Researcher: The target is the UPF0102 protein NIES2104_25560 from Cyanophyceae, with this sequence: MDLPNSTSDLGTLGETFVAEWLQSQGAIVLAHQWNCRSGELDLVVKTADEIIAFVEVKTRSRGNWDSDGALSITLTKQRKILTAAQLFLLKHPEFENLPCRFDVALVRYTKKRGNPPTPATSPHLTKNQFSLQDYICNAFD

The starting minibinder is: MSRIEETLEEPVTIEELAARLRERYGAEVLPIPVDVDEDGNPKHVVFFIPGQPRGLAYEVDADGRVVVQLRRLPPLTPAMRRLVERLLRQ

Structure prediction before any mutation:
């Protein structure tokens, strides 16, 4: 029943939250934390309208100190994401005729003040601490 | 698949193939090594060419030479094409 102890744990939970939200929108999650030597993809999904979306997830637990959102993704990072996405697609010829895009999800995590986890704090209550602040389709446009 | 797995008659470097594609299509060409070994040597490279809807994937041999065109990748959205164009201007 321990809370996340590190930034990597929070990031993974934020990615899981976005994956579940996308599934509720009819998407199929194809990969989570997909790694290659050239880069990493946070989420890869097939949307209900048959688009392969590569989703970068940014999770914040404090105010607006990182309020730039998707605007802080550098061209160097965008190149790495493009590189990893192309390798993913090369390994998945079944998607040859589906269009692809890059999306950014902005997630806020709000800690409950002072209360330790209890048996009543199921995984569903953990979801209540995450909210989707914004979902930006074609974020590298 | 009439396009695709054609061995090049002459092995060439990634830079040499980019130059040939640039001349053939009349456009700048963005080569992206997408699959690399432990030392960072390319195993696969994808060429993006403005005006072409799909990246062109090639196999690279152990000597760093491009040897086989494998296939075309999924078509780029307009946003992805603009990203390629921005990367080319660097």
């Amino acid at each position: 029943m321990d809370l996340p102890n590190s930034t990597s744990d929070l990031g993974t939970l934020g990615e899981t939250f976005v994956a579940e939200w996308l599934q509720s929108q009819g998407a199929i999650v194809l990969a989570h934390q997909w790694n290659c030597r050239s880069g990493e993809l946070d989420l890869v999904v097939k949307t209900a309208d048959e688009i392969i979306a590569f989703v970068e997830v940014k999770t914040r637990s404090r105010g607006n100190w990182d309020s730039d959102g998707a605007l802080s993704i550098t061209l160097t990072k965008q190149r790495k994401i493009l590189t990893a996405a192309q390798l993913f697609l090369l390994k998945h010829p079944e998607f040859e005729n589906l269009p692809c895009r890059f999306d950014v999800a902005l997630v806020r995590y709000t800690k409950k003040r002072g209360n330790p986890p209890t048996p009543a704090t199921s995984p569903h209550l953990t979801k209540n601490q995450f909210s989707l602040q914004d979902y930006i389709c074609n974020a590298f446009d | 698949m009439s396009r695709i797995e054609e061995t090049l008659e002459e092995p060439v470097t990634i830079e040499e193939l980019a130059a040939r594609l640039r001349e053939r299509y009349g456009a700048e060409v963005l080569p992206i090594p997408v699959d690399v070994d432990e030392d960072g040597n390319p195993k696969h490279v994808v060429f993006f060419i403005p005006g072409q809807p799909r990246g062109l994937a090639y196999e690279v041999d152990a000597d760093g030479r491009v040897v086989v065109q494998l296939r075309r990748l999924p078509p780029l959205t307009p946003a992805m094409r603009r990203l390629v164009e921005r990367l080319l201007r660097q």

Modeller: All structures and binding effects here are computed, not measured.

Researcher: Binder loop residue R71 hydrogen-bonds to the backbone of target L89 and L90 and rests against L90 and P93. Can the R71N variant out-bind the starting design?

Modeller: No, it is predicted to fall far short, with no reliable placement on the target. Asparagine is probably too short to reach the backbone that arginine bonds to.

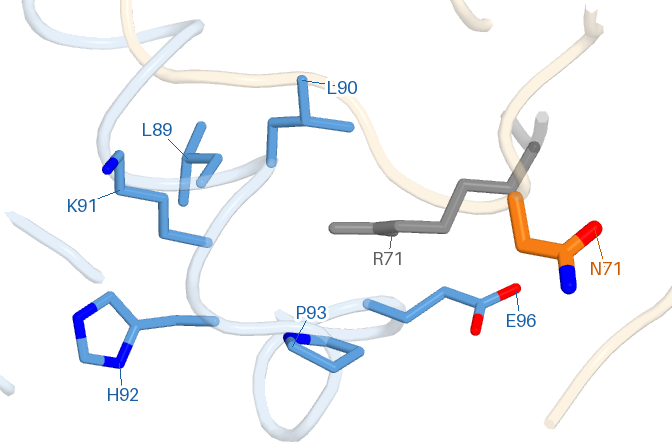
R71N is overlaid on the earlier pose, with the old side chain gray, the new one orange, and target residues including L89, L90 and P93 blue. These views use one predicted model apiece and draw its polar contacts as dashes; a bond that most other predictions lack is treated as absent in the text.

Researcher: V34, in the binder's first strand, touches target T83 and L87. Does the V34I variant bind less or more avidly than the starting design?

Modeller: Less avidly, by the prediction. Isoleucine keeps both contacts and adds target Q86, so the contacts don't explain the loss. The extra bulk may fit poorly against this helix.

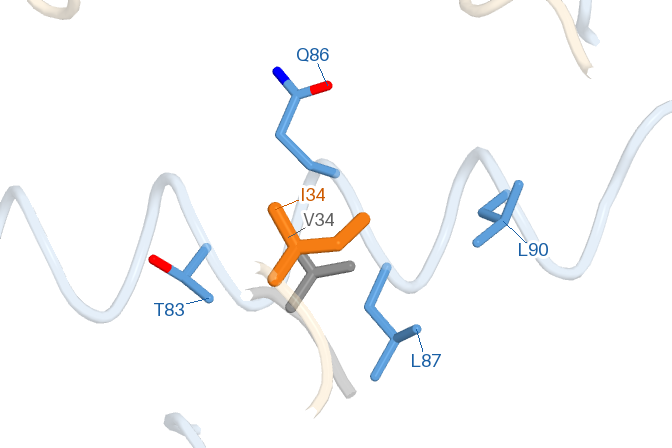
V34I is shown with target T83, Q86, L87 and L90.

Researcher: Next along that strand, D35 lies against target L87. Is D35W expected to enhance or reduce affinity?

Modeller: It is expected to reduce it greatly, and no dependable complex emerges. Although the target's leucine is hydrophobic, there may be no room beside it for so large a ring.

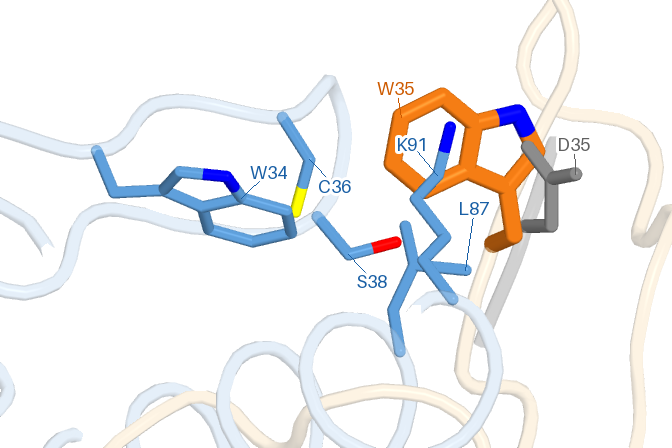
D35W is overlaid on the earlier pose near target W34, S38, L87 and K91.

Researcher: L83, in the binder's second helix, contacts target Q78 and L82. How should the L83F variant rank against the baseline, still our starting design?

Modeller: Below it in predicted binding. Phenylalanine meets target L82, F102 and F140, but the pose shifts, separating binder I32 from target T83, V34 from L87, and A79 from D141. Accommodating the ring seems to cost contacts elsewhere.

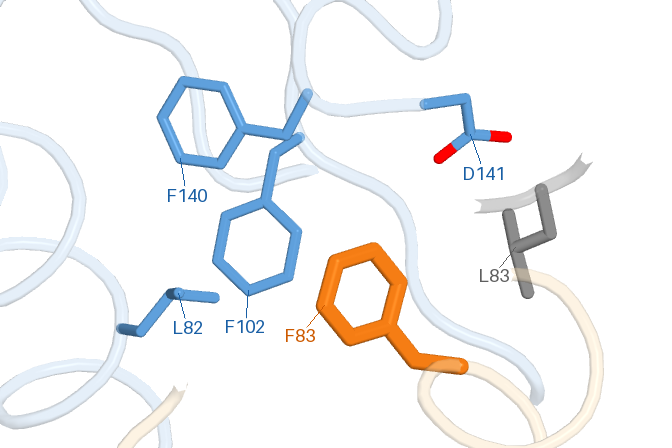
L83F is shown near target L82, F102 and F140, with the old binder laid onto the new pose.

Researcher: I32, in the binder's first strand, touches target T83. Does I32L weaken the interaction?

Modeller: No, the modelled interaction tightens greatly. Leucine keeps T83 and also reaches target R79 and L82. It is the same size as isoleucine but branches farther from the backbone, which probably suits this helical surface better. I32L joins the baseline.

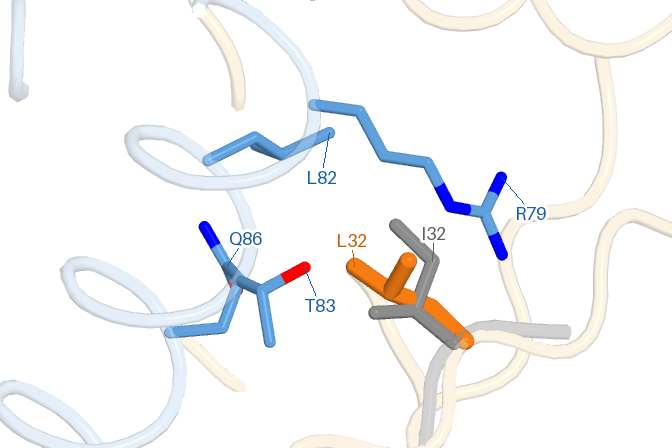
I32L is shown with target R79, L82, T83 and Q86.

Researcher: Binder loop residue R54 hydrogen-bonds to target N97 and the backbone of E96. Is the R54D variant a stronger binder?

Modeller: No, it is predicted to be far weaker, and its placement is uncertain. Aspartate cannot donate arginine's hydrogen bonds, and its negative charge may repel target E96.

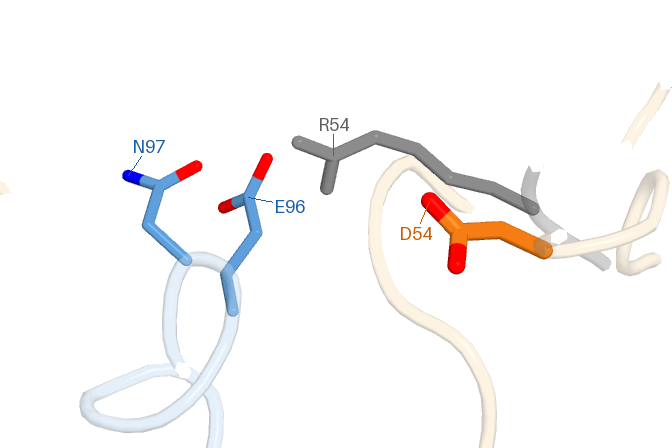
R54D is overlaid on the earlier pose beside target E96 and N97.

Researcher: L73, in a binder loop, nestles against target Q86, L89 and L90. Can the L73Q variant out-bind the baseline?

Modeller: No, its computed binding falls far short, without a trustworthy bound arrangement. The target's leucines form a hydrophobic patch, where a polar amide would probably shed water for little return.

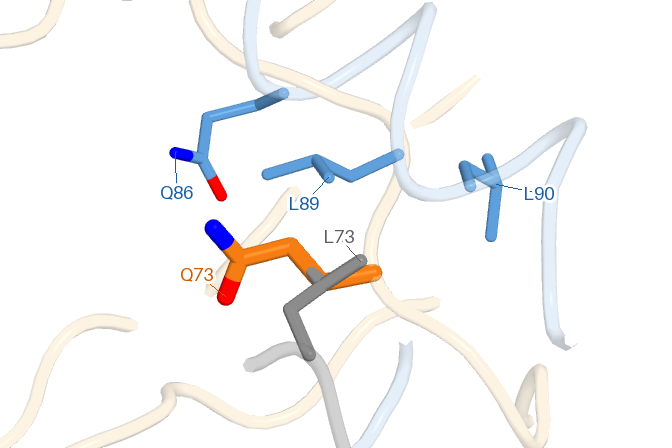
L73Q is overlaid on the earlier pose against target Q86, L89 and L90.

Researcher: V46, in the binder's second strand, only grazes target Q86. Does the V46L variant bind less or more avidly than the baseline?

Modeller: Far less avidly, as modelled. Leucine presses against Q86, and binder M80 gains target L82. However, binder V34 loses target T83, L73 loses target L89, and R54 loses its bond to the target's E96 backbone. The longer side chain may prop the surfaces apart.

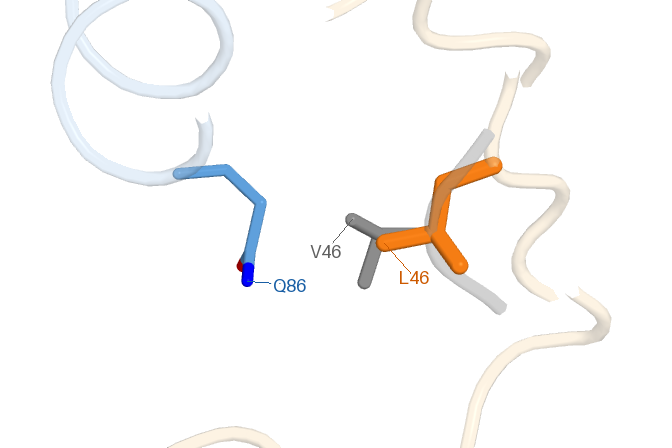
V46L is shown beside target Q86.

Researcher: Binder L32 now spans target R79, L82 and T83. Is L32Y expected to enhance or reduce affinity?

Modeller: A large reduction is expected, and the binder finds no convincing position. With leucine ahead of both isoleucine and tyrosine, this site appears selective for shape, and a rigid, hydroxyl-tipped ring is probably too large.

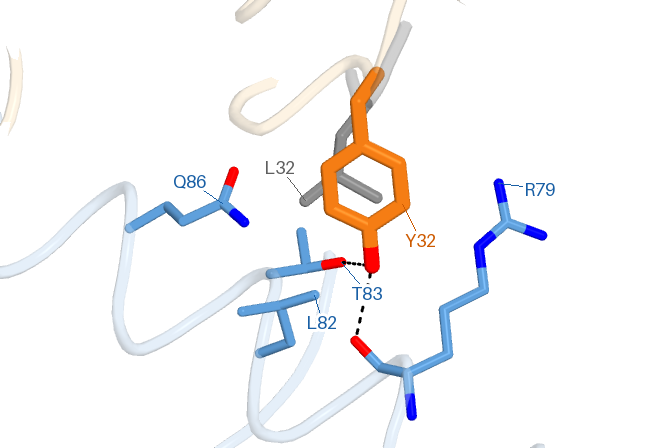
L32Y is shown with target R79, L82, T83 and Q86.

Researcher: Back at binder D35, which touches target L87, how should the D35F variant rank against the baseline?

Modeller: Far below it in predicted binding. Phenylalanine leaves L87 and merely brushes target S38. Binder P33 gains a backbone hydrogen bond to S38, and L83 reaches target F140, but binder R54, L73 and P74 lose their links to target E96, L89 and C100, respectively. As with tryptophan, an aromatic ring seems a poor substitute for the small acid.

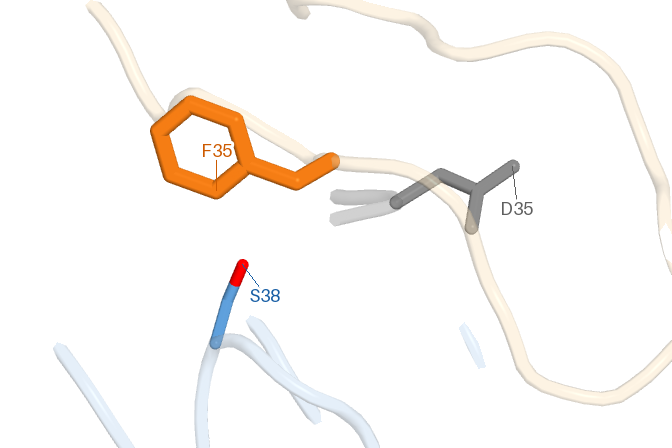
D35F is shown beside target S38, with the old binder laid onto the new pose.

Researcher: Binder loop residue L76 makes only glancing contact with target Q86. Does L76R weaken the interaction?

Modeller: Yes, the prediction weakens it severely, leaving no well-defined complex. So faint a contact doesn't explain that. Leucine may support the binder's own loop in a way a long, charged side chain cannot.

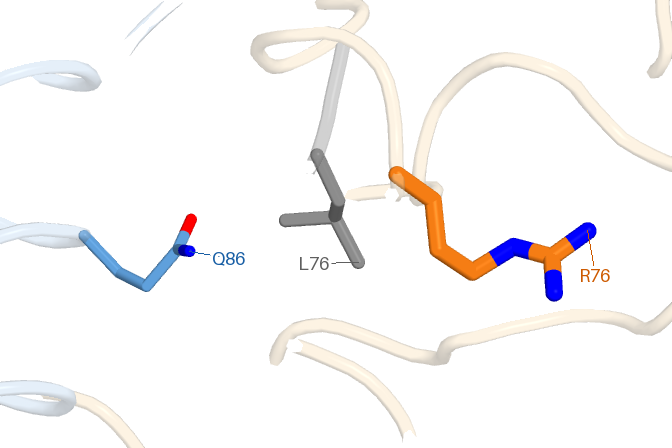
L76R is shown beside target Q86.

Researcher: Returning to binder R54, with its bonds to target N97 and the E96 backbone, is the R54E variant a stronger binder?

Modeller: No, it is computed to be much weaker, with its position unresolved. Glutamate's greater length does not rescue what aspartate loses, which suggests that the trouble is the reversed charge or the missing hydrogen-bond donors.

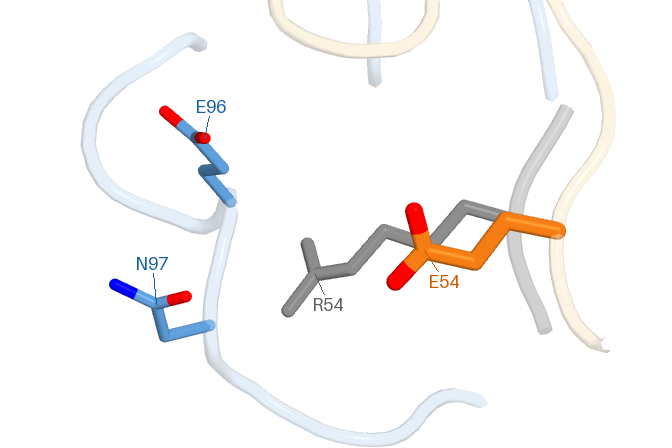
R54E is overlaid on the earlier pose beside target E96 and N97.

Researcher: D37, in a binder loop, lightly brushes the target's R37. Can the D37Y variant out-bind the baseline?

Modeller: No, they tie in the prediction. The new residue hydrogen-bonds to target R37 through its backbone, while binder R86 loses its bond to the backbone of target F140. The gain and loss may cancel, and the swap is not kept.

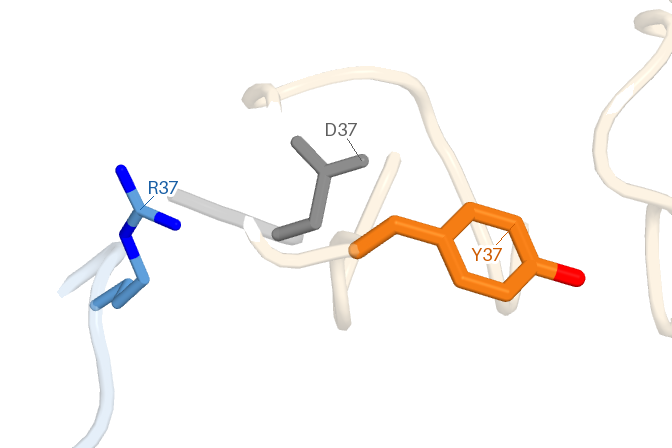
D37Y is shown beside target R37.

Researcher: That R86, in the binder's second helix, hydrogen-bonds to target Q78 as well as the F140 backbone. Does the R86V variant bind less or more avidly than the baseline?

Modeller: Much less avidly, according to the prediction. Valine touches target L82 and F140, and the binder sits differently. Its short, nonpolar side chain cannot make arginine's bonds, which probably help position this helix.

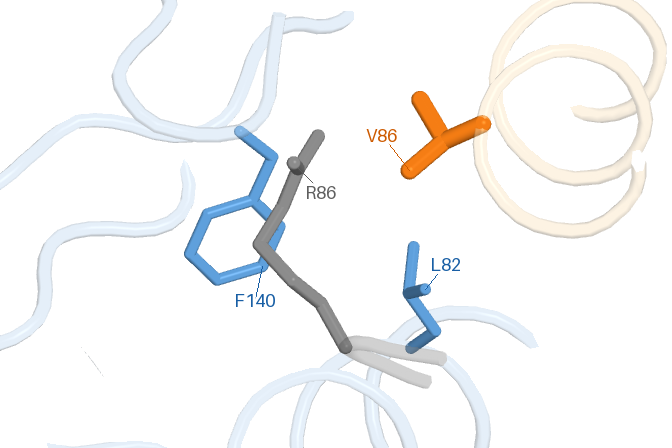
R86V is shown near target L82 and F140, with the old binder laid onto the new pose.

Researcher: In the same helix, L83 rests against target Q78 and L82. Is L83K expected to enhance or reduce affinity?

Modeller: It is expected to reduce it. Lysine hydrogen-bonds to the target's N138 backbone, touches F140 and forms a salt bridge with D141. Binder P75 and L76 also gain target C100, and binder V84 gains target L82. Yet binder L32 loses target R79 and T83, and V34 loses target L87. As with phenylalanine, local gains seem to come at the first strand's expense.

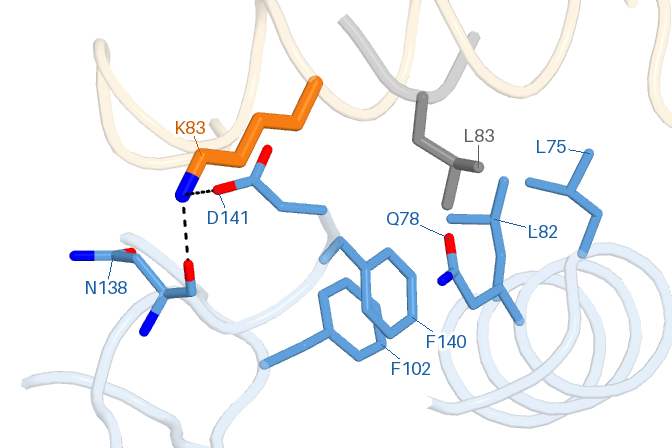
L83K is shown with target residues including Q78, L82, N138, F140 and D141.

Researcher: On that first strand, V34 lies against target T83 and L87. How should the V34Y variant rank against the baseline?

Modeller: Far below it in modelled binding, with no credible docked arrangement. Isoleucine costs something here and tyrosine much more, consistent with a space that suits a small side chain.

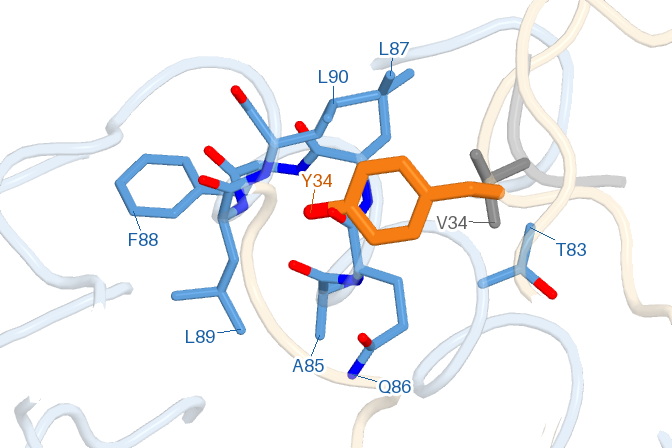
V34Y is overlaid on the earlier pose near target T83, Q86, L87 and L90.

Researcher: F48, in the binder's second strand, contacts target L82 and Q86. Does F48L weaken the interaction?

Modeller: No, the predicted interaction tightens. Leucine keeps both contacts. Binder V34 gains a backbone hydrogen bond to target S38, and binder L83 reaches target F102 and F140, though L32 loses target T83. A smaller hydrophobic side chain may let the surfaces settle together. F48L joins I32L in the baseline.

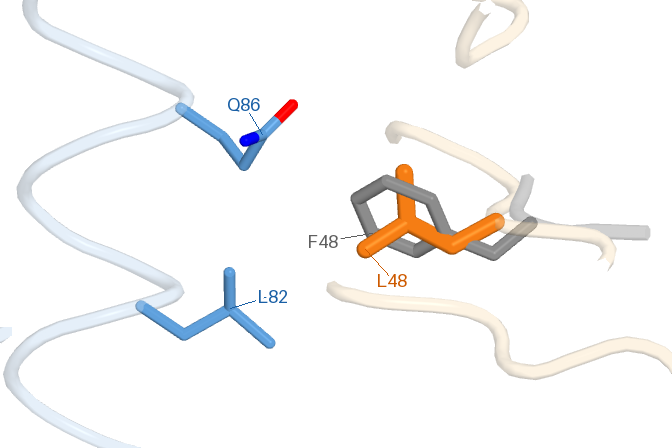
F48L is shown with target L82 and Q86.

Researcher: Binder loop residue R72 just skims target E96. Is the R72K variant a stronger binder?

Modeller: No, it is predicted to be far weaker, despite keeping the charge. Lysine has no consistent target contact. Nearby, binder L70 loses target L90, and binder R71 loses both its bond to the L90 backbone and its contact with target P93. R72 may help hold its neighbours in place.

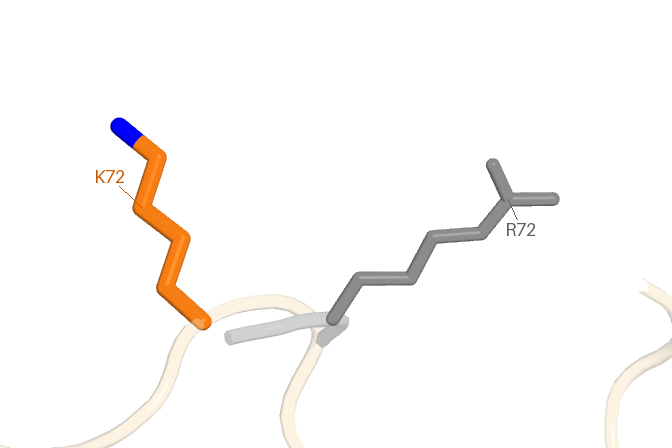
R72K is shown with the old binder laid onto the new pose and no target residue close enough to draw.

Researcher: Which design comes out best overall?

Modeller: The one carrying I32L and F48L, which has a confidently modelled interface and is predicted to bind far better than the start: MSRIEETLEEPVTIEELAARLRERYGAEVLPLPVDVDEDGNPKHVVFLIPGQPRGLAYEVDADGRVVVQLRRLPPLTPAMRRLVERLLRQ

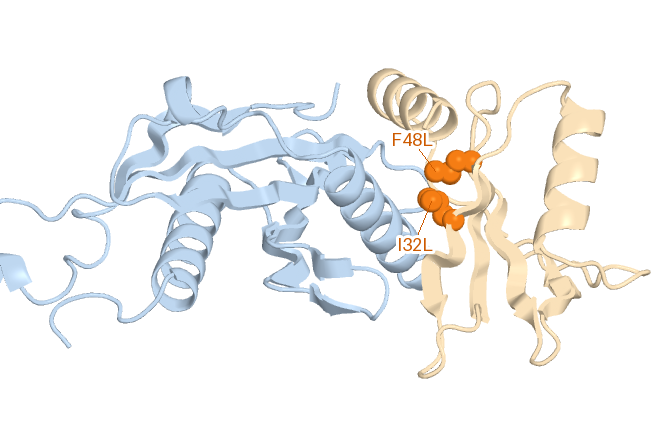
The final complex shows the target in pale blue, the binder in pale orange, and the I32L and F48L side chains as orange spheres.

Researcher: What does this target want from a binder?

Modeller: The predictions favor compact aliphatic side chains along the target's helical face from L75 to L90. On the binder, that means leucine at 32, 48, 73 and 83 and valine at 34 and 46, with M80 and L83 also covering target F102.

Around that core, they favor arginines that reach the target's backbone: binder R54 to E96, R71 to L90, and R86 to F140. Binder R82 adds a salt bridge to target D141, though no swap tests it. They also favor keeping binder D35, R72 and L76 despite their modest contacts.

They disfavor aromatic rings at binder positions 32, 34, 35 and 83, extra bulk at 34 or 46, acids at 54, shortening 71 or 86, and polar or charged replacements for the leucines at 73, 76 and 83. New contacts at the swapped residue are not enough, since predicted binding often falls when the first strand or the loops lose theirs.